Designing an antibody Fv against a small ubiquitin-related modifier

The target is the small ubiquitin-related modifier of Plectus sambesii: MKCNVIKNLIDQLNKVQISAASQSAPAAAASVATTTIKSGQRSITVKVIDQDGRQIEFQMNYDSKLGRVMTQYAARKGMPVKSLKFSFDGVRVQEEHTPEFFDMEDGDIIEVFHLTEGGCY

The starting Fv, with each chain numbered sequentially: VH: QVQLQQSGPELVRPGASVKISCKASGYISPAEVMNWVKQRPGQGLEWIGWITPDDGETKYNEKFKGKATLTVDKSSSTAFMQLSSLTSEDSAVYFCATRKRYILDYWGQGTTVTVSS VL: DIVMTQAAFSNPVTLGTSASISCRSSKSLPPWYLEGVVYWYLQRPGQSPQLLIYRISKRFSGVPDRFSGSGSGTDFALRISRVEAEDVGVYYCGQTVRGVPTFGTGTKLELK

Co-folded model of the target and the binder:
């Protein structure tokens, strides 16, 4: 069995919104809500991609903790979160990190790996 | 704007160690990663490793494990690279460079290390 | 590991004409990395490298629009229109996948 990044597999219904009511708005609507989004209301789409290219998209607040994404990803996959390593730009993602910490942009990618016991080459 | 100021040139004997500094001024995001790059005379760029200034996480090019040691002092915004057991192969210009979101965007001026026999 | 390969010299160019510099990676980059990981530097004589292009084709702040980048798969290129004397130097491509930067071997731009 090979762990190659040879395809983007889009699981059906893989989008999971992580939001306490935040969402991307149309440009016109966003311009009307400018003052409400200046105080940390910016939302962002983050992709979590495994070594087979399978991805789950998460929509979250820019200042919300990625630990929620990590936990929801693990639950969706039926795995303990402790069995997974999440990485952005080669740096390990910790549960307290936020998209703001990494200065992320929409569609940025967090890679997920199985730790040594369940590893894929 | 970010500026990276490196320590001055070093003339050292084989077998010694040297410690090069890289001081950052201007705003540096806590997510920026300090990289070190070697360039021998007339040759290309060779990545040595990086360190995160926030928590000191490191990653090394396998070729430089045991040769280079990366540290940071957060209070002075200064990163350090120590090179040990110097040989003539270590004579080079060494650059520090910041990385954010995949890109080494700002570079120091370089520090020349000369190992003379 | 990914190796980035460049020819050591470009064809010599006349000031005001265009130049093109090629770079090839030893492996196809994962599709989700193509926009995020390929960059170009200029190192002028006696200076440190200077970022020109990132994300294959985006110009860094302050870089003139006569510099442009392109590519896909394993093949990438930097194009310089209207070459000026200050463009002389060595051009490096590079990539960062999983936090590991690798640099091309460098291409020296020469004037006729």
């Amino acid at each position: 069995m090979k762990c190659n990044v040879i395809k983007n597999l889009i699981d059906q219904l893989n989008k999971v919104q992580i939001s306490a009511a935040s969402q991307s708005a149309p440009a016109a609507a966003a311009s009307v809500a400018t003052t409400t989004i200046k105080s940390g209301q910016r939302s962002i789409t983050v992709k979590v991609i495994d070594q087979d290219g399978r991805q789950i998209e998460f929509q979250m607040n820019y200042d919300s903790k990625l630990g929620r994404v990590m936990t929801q990803y693990a639950a969706r996959k039926g795995m303990p979160v402790k069995s997974l390593k999440f990485s952005f730009d080669g740096v390990r993602v910790q549960e307290e990190h936020t998209p703001e910490f990494f200065d992320m942009e929409d569609g940025d990618i967090i890679e997920v790996f199985h730790l040594t016991e369940g590893g894929c080459y | 704007q970010v500026q990276l100021q490196q320590s001055g040139p070093e003339l050292v004997r084989p077998g010694a160690s040297v410690k090069i500094s890289c001081k950052a001024s201007g705003y540096i995001s806590p997510a920026e990663v300090m990289n070190w790059v070697k360039q021998r005379p007339g040759q290309g760029l060779e990545w040595i490793g990086w360190i995160t200034p926030d928590d000191g996480e490191t990653k090394y090019n396998e070729k430089f494990k045991g040769k280079a040691t990366l540290t940071v002092d957060k209070s002075s915004s200064t990163a350090f690279m120590q090179l040990s057991s110097l040989t003539s192969e270590d004579s080079a210009v060494y650059f520090c460079a910041t990385r954010k979101r995949y890109i080494l965007d700002y570079w120091g001026q370089g520090t020349t290390v000369t190992v003379s026999s | 590991d990914i190796v980035m390969t460049q020819a050591a010299f470009s064809n010599p160019v006349t000031l005001g004409t265009s130049a093109s510099i090629s770079c090839r990676s030893s492996k196809s980059l994962p599709p989700w990395y193509l926009e995020g990981v390929v960059y170009w530097y200029l190192q002028r004589p006696g200076q440190s490298p200077q970022l020109l292009i990132y994300r294959i084709s985006k110009r860094f702040s302050g870089v003139p629009d006569r510099f442009s980048g392109s590519g896909s798969g394993t093949d990438f290129a930097l194009r310089i229109s209207r070459v000026e004397a200050e463009d002389v130097g060595v051009y490096y491509c590079g990539q960062t996948v999983r936090g590991v930067p690798t640099f091309g071997t460098g291409t020296k731009l020469e004037l006729k």

Every structure here is predicted, and every verdict on binding is computed from those models rather than measured.

The first candidate combines heavy D54I and light G36K, at positions with no steady hold on the target. It is predicted to bind better and becomes the working design. Light Lys36 forms a salt bridge with target Asp108 and lies against Ile109, while heavy Ile54 grazes target Phe101. Both suit their surroundings, a cation by an acid and a hydrocarbon by a ring, so either could be responsible.

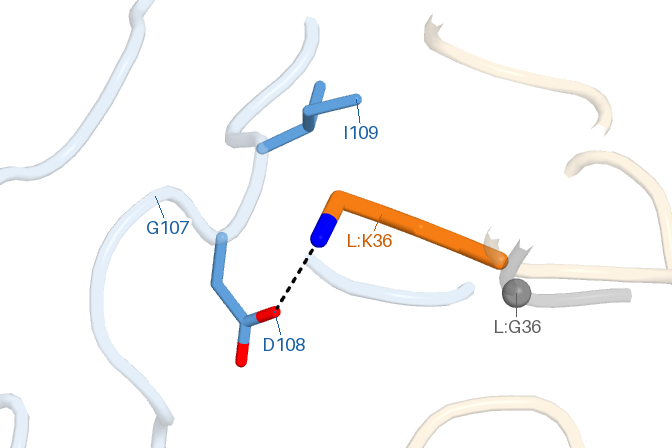
Light G36K near target Gly107, Asp108 and Ile109, with the old side chain gray, the new one orange and target residues blue. In every panel, a dashed line is a polar contact in that particular model; the description keeps to bonds found in a majority of the models.

Heavy Y102F removes the hydroxyl from a CDR-H3 residue that rests on target Asp89 and hydrogen-bonds to it through the backbone. Predicted binding is reduced. Phe102 keeps both interactions and adds packing on target Phe88, so the contacts do not explain the loss.

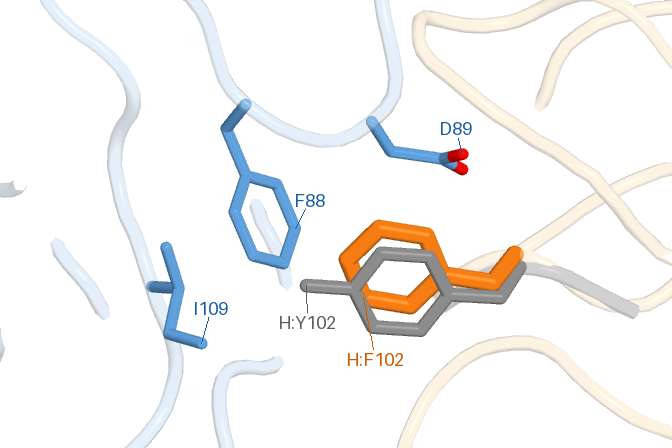
Heavy Y102F beside target Phe88, Asp89 and Ile109.

Heavy E57W replaces a glutamate that skims target Gly90, Val91 and Arg92. Predicted binding is essentially unchanged. The tryptophan only brushes target Gln94, apparently finding little surface to bury.

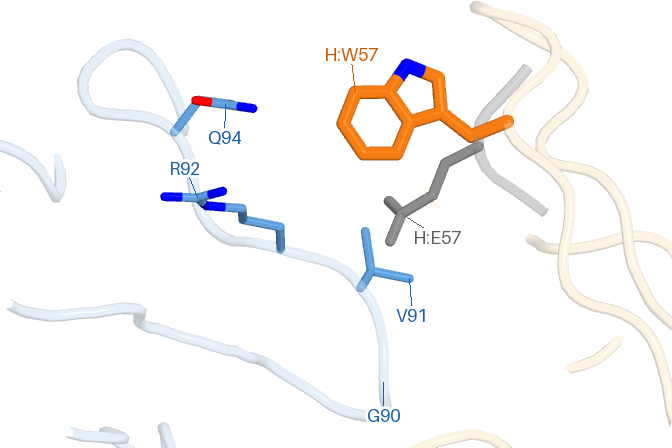
Heavy E57W with target Gly90, Val91, Arg92 and Gln94.

Heavy S29G deletes a side chain in marginal contact with target Phe101. The change is predicted to be tolerated, without gain. Glycine makes no steady contact, suggesting the serine contributes little.

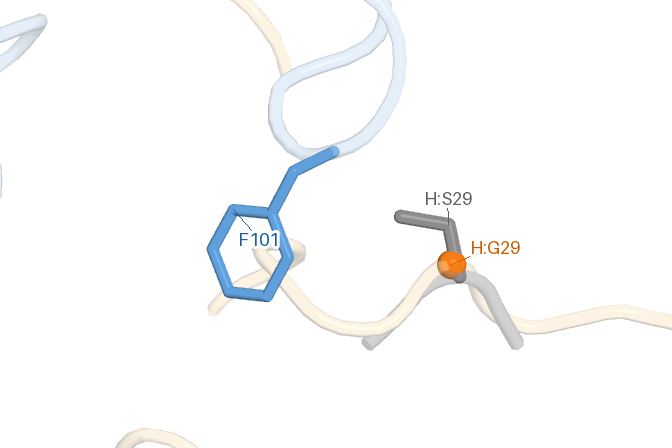
Heavy S29G near target Phe101.

Next come heavy T52L and light W32L/Y33R. Heavy Thr52 sits on target Val91, light Trp32 covers target Ile49 and Ile109, and light Tyr33 hydrogen-bonds to target Glu111. Predicted affinity falls sharply, and no reliable complex emerges. Shrinking the tryptophan over two isoleucines is a plausible cause, though the three changes cannot be separated.

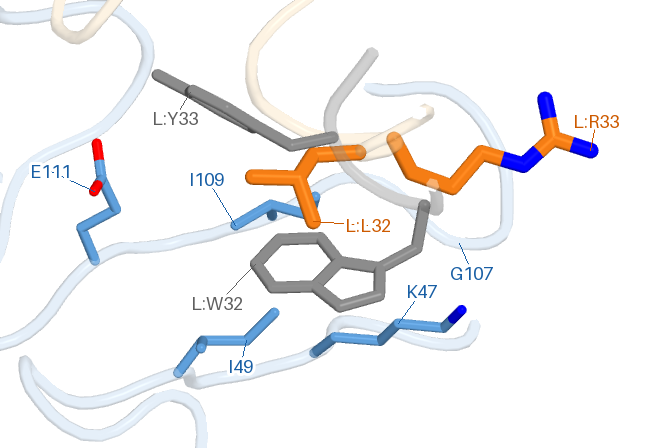
Light W32L/Y33R overlaid on the earlier pose, with target Ile49, Ile109 and Glu111.

Heavy V33W/R101N alters a valine at the fringe of target Val91 and an arginine that lies on target Phe88 and pairs with Asp103 and Glu105. This candidate is predicted to bind far worse, with no dependable pose. Asparagine has neither the reach nor the charge to engage those acids as arginine does, and the tryptophan may also crowd the interface.

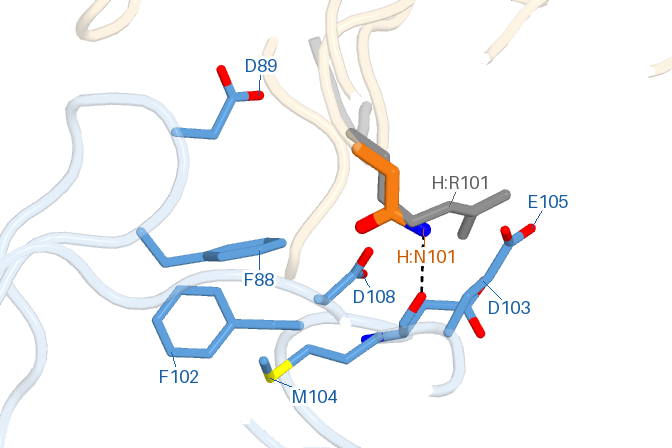
Heavy R101N among target Phe88, Asp103, Glu105 and Asp108.

Heavy T52R/E57S/R99N changes the threonine on target Val91, the peripheral glutamate, and an arginine that grips target Asp89 by both side chain and backbone. The set is predicted to be severely damaging, and the Fv cannot be placed with confidence. Losing that grip could account for it, as could forcing a long, charged residue against the valine.

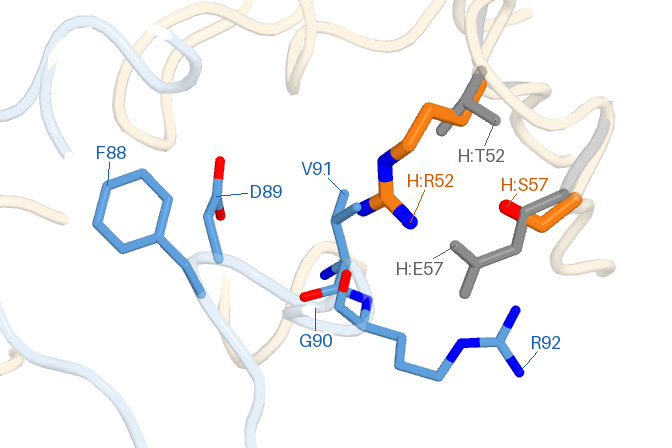
Heavy T52R/E57S overlaid on the earlier pose, with target Gly90, Val91 and Arg92.

Heavy P30Y/R101N comes with light K36R. The proline rests on target Phe101, the arginine pairs with target Asp103 and Glu105, and the lysine meets target Asp108 and Ile109. Predicted binding is greatly reduced. Heavy Tyr30 still contacts Phe101 and light Arg36 still pairs with Asp108, but heavy Asn101 retains only a hydrogen bond to the Asp103 backbone. Its lost salt bridges and packing are the likeliest explanation.

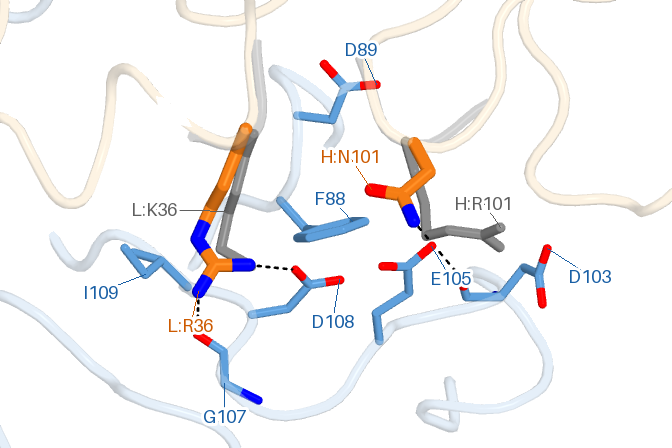
Heavy R101N and light K36R with target Phe88, Asp103, Glu105 and Asp108, the old binder overlaid on the new pose.

Light T96K lengthens a CDR-L3 residue that just reaches target Asp89. It is predicted to impair binding substantially. The lysine does form a salt bridge with Asp89, but heavy Arg101 leaves target Phe88 and light Tyr33 loses its hydrogen bond to target Glu111. Heavy Arg99 already serves Asp89, and a second cation may disturb more than it adds.

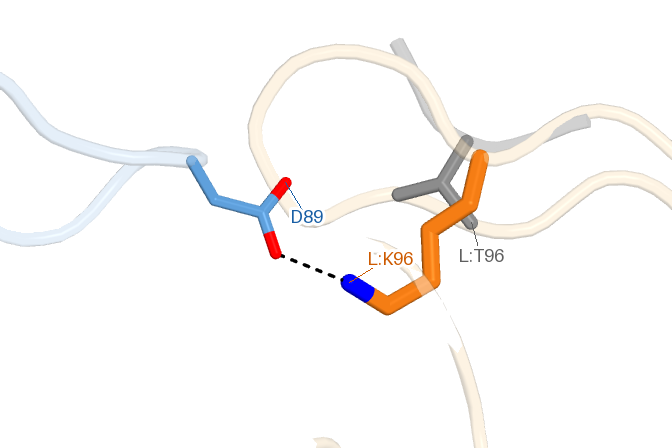
Light T96K beside target Asp89, the old binder overlaid on the new pose.

Heavy R99S/R101F/Y102F rewrites three CDR-H3 residues that together hold target Phe88, Asp89, Asp103 and Glu105. Predicted affinity drops steeply, leaving no credible pose. Y102F is unfavorable even alone, and removing two positive charges from this acidic surface probably compounds it.

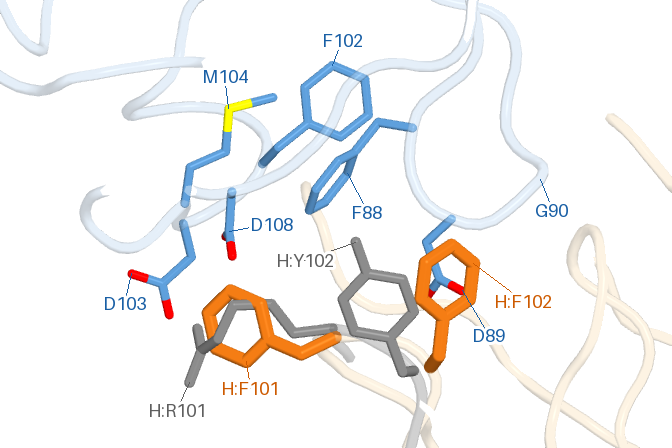
Heavy R101F/Y102F overlaid on the earlier pose, with target Phe88, Asp89 and Asp103.

Heavy A31G removes a methyl group lying against target Phe101 and Phe102. Predicted binding is improved, and this becomes the working design. Gly31 makes a backbone-to-backbone hydrogen bond with Phe101, and heavy Trp50 settles onto target Val91. Without the methyl, CDR-H1 can presumably approach the target helix more closely.

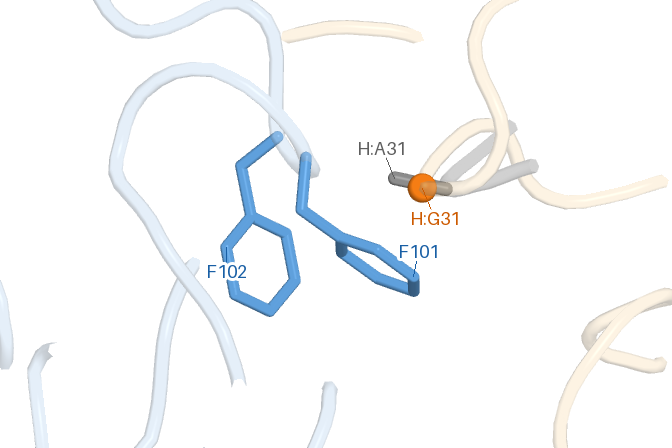
Heavy A31G against target Phe101 and Phe102.

Heavy I54Y enlarges a residue that now packs against target Phe101. Predicted affinity stays about level, so isoleucine remains. Tyrosine keeps that contact and extends to target His97, suggesting there is room for a ring but little reward.

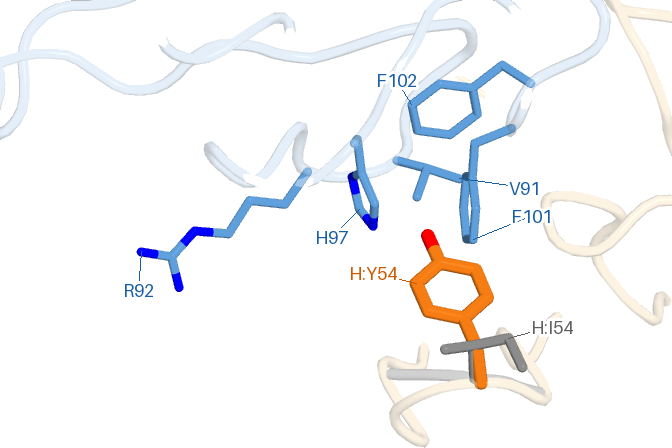
Heavy I54Y with target His97 and Phe101, the old binder overlaid on the new pose.

Light R98Q/G99Q replaces an arginine that pairs with target Glu111 and lies on Phe113, along with a glycine close to target Asp89 and Gly90. The pair is predicted to bind much worse, and its placement is uncertain. Glutamine cannot supply the salt bridge, and there may be little space for a side chain at light position 99.

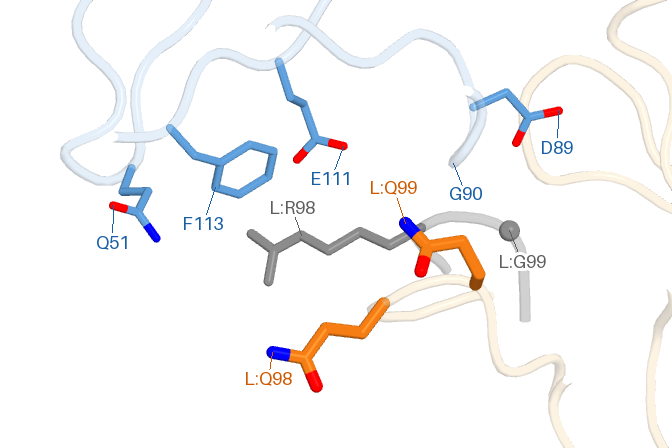
Light R98Q/G99Q with target Asp89, Gly90, Glu111 and Phe113.

Heavy R99Q and light G99A change the arginine paired with target Asp89 and the glycine that skirts it. Predicted binding is strongly impaired. Both new residues contact Asp89, the glutamine by a hydrogen bond, but the salt bridge is gone and the pose shifts, breaking the bond from heavy Gly31 to target Phe101. A neutral donor may be a poor substitute here, or the added methyl may push the partners out of register.

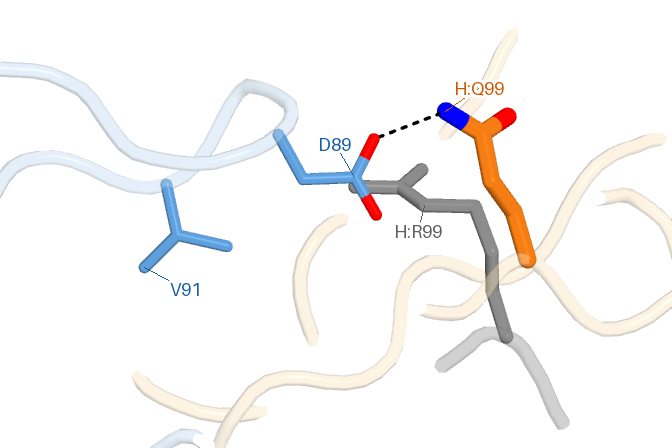
Heavy R99Q near target Asp89 and Val91.

Heavy I54L joins light K36V/G99N, changing the residues on target Phe101, on Asp108 and Ile109, and beside Asp89. Predicted affinity falls a long way, with no trustworthy complex. Valine cannot pair with Asp108, and light Gly99 again acquires a side chain; either seems a likelier cause than the conservative leucine.

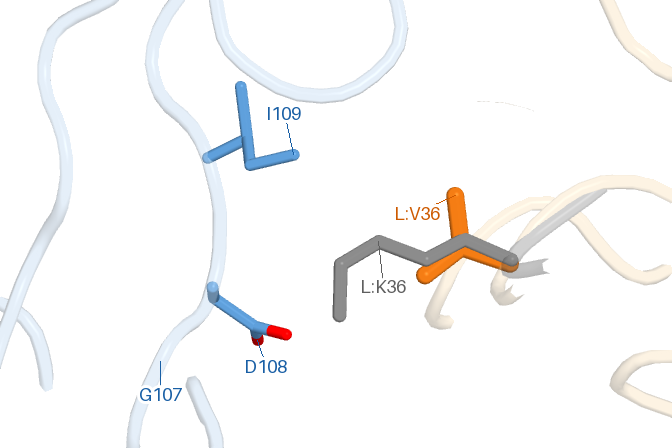
Light K36V overlaid on the earlier pose, with target Gly107, Asp108 and Ile109.

Heavy K100L replaces a lysine that both packs and forms a salt bridge with target Asp103. Predicted binding holds roughly steady, and the working design keeps lysine. Leucine preserves the packing, so this particular charge appears dispensable.

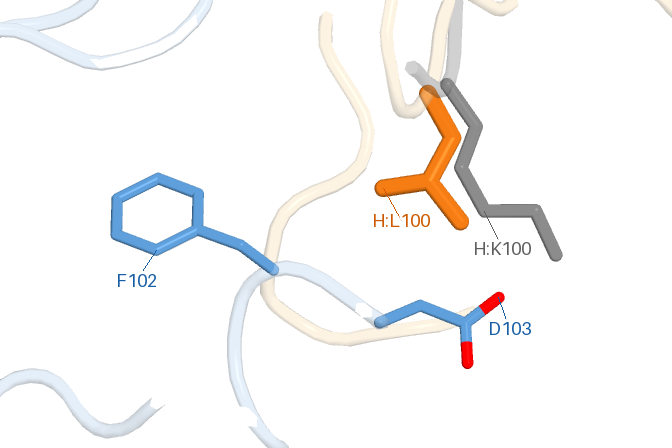
Heavy K100L with target Phe102 and Asp103, the old binder overlaid on the new pose.

Light Y33L/L34R/R55Y changes the tyrosine hydrogen-bonded to target Glu111, a leucine with no steady contact, and an arginine paired with target Glu105. The combination is predicted to be advantageous and is carried forward. Light Leu33 still lies against Glu111, while light Trp32 now supplies a hydrogen bond to it and also packs on target Gln51. Neither Arg34 nor Tyr55 engages the target steadily. A better-seated tryptophan may explain the gain, though no single change can be credited.

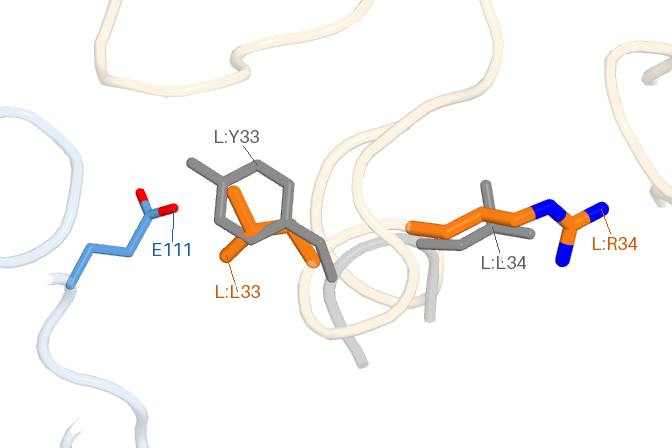
Light Y33L/L34R beside target Glu111.

This is the best design of the run, carrying heavy A31G/D54I and light Y33L/L34R/G36K/R55Y. It has a confidently modelled interface and is predicted to bind far better than the starting Fv: VH: QVQLQQSGPELVRPGASVKISCKASGYISPGEVMNWVKQRPGQGLEWIGWITPIDGETKYNEKFKGKATLTVDKSSSTAFMQLSSLTSEDSAVYFCATRKRYILDYWGQGTTVTVSS VL: DIVMTQAAFSNPVTLGTSASISCRSSKSLPPWLREKVVYWYLQRPGQSPQLLIYYISKRFSGVPDRFSGSGSGTDFALRISRVEAEDVGVYYCGQTVRGVPTFGTGTKLELK

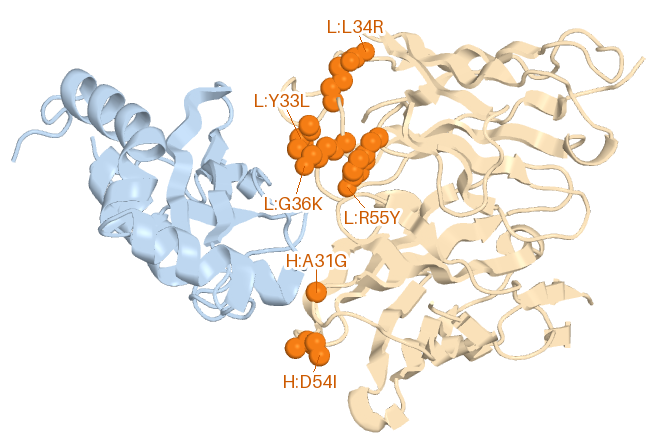
The final complex, with the target pale blue, the binder pale orange and side chains that differ from the start as orange spheres.

The predictions favor a binder that meets this target's acids with long, positive side chains: heavy Arg99 at target Asp89, heavy Arg101 at Glu105 and Asp108, light Lys36 at Asp108, and light Arg98 at Glu111. Every candidate that neutralizes one of these is predicted to bind far worse, although always alongside other changes. Heavy position 102, also on Asp89, prefers tyrosine to phenylalanine.

Around these charges, the models favor nonpolar cover: light Trp32 over target Ile49 and Ile109, heavy Trp50 and Thr52 on target Val91, and heavy Pro30 and Ile54 on target Phe101, with glycine at heavy 31 bonding to the helix backbone. Heavy positions 29, 57 and 100 tolerate the changes tried. The things to avoid are stripping the arginines from CDR-H3, adding a lysine at light 96 beside an already partnered Asp89, and, less certainly, shrinking light Trp32 or giving light Gly99 a side chain.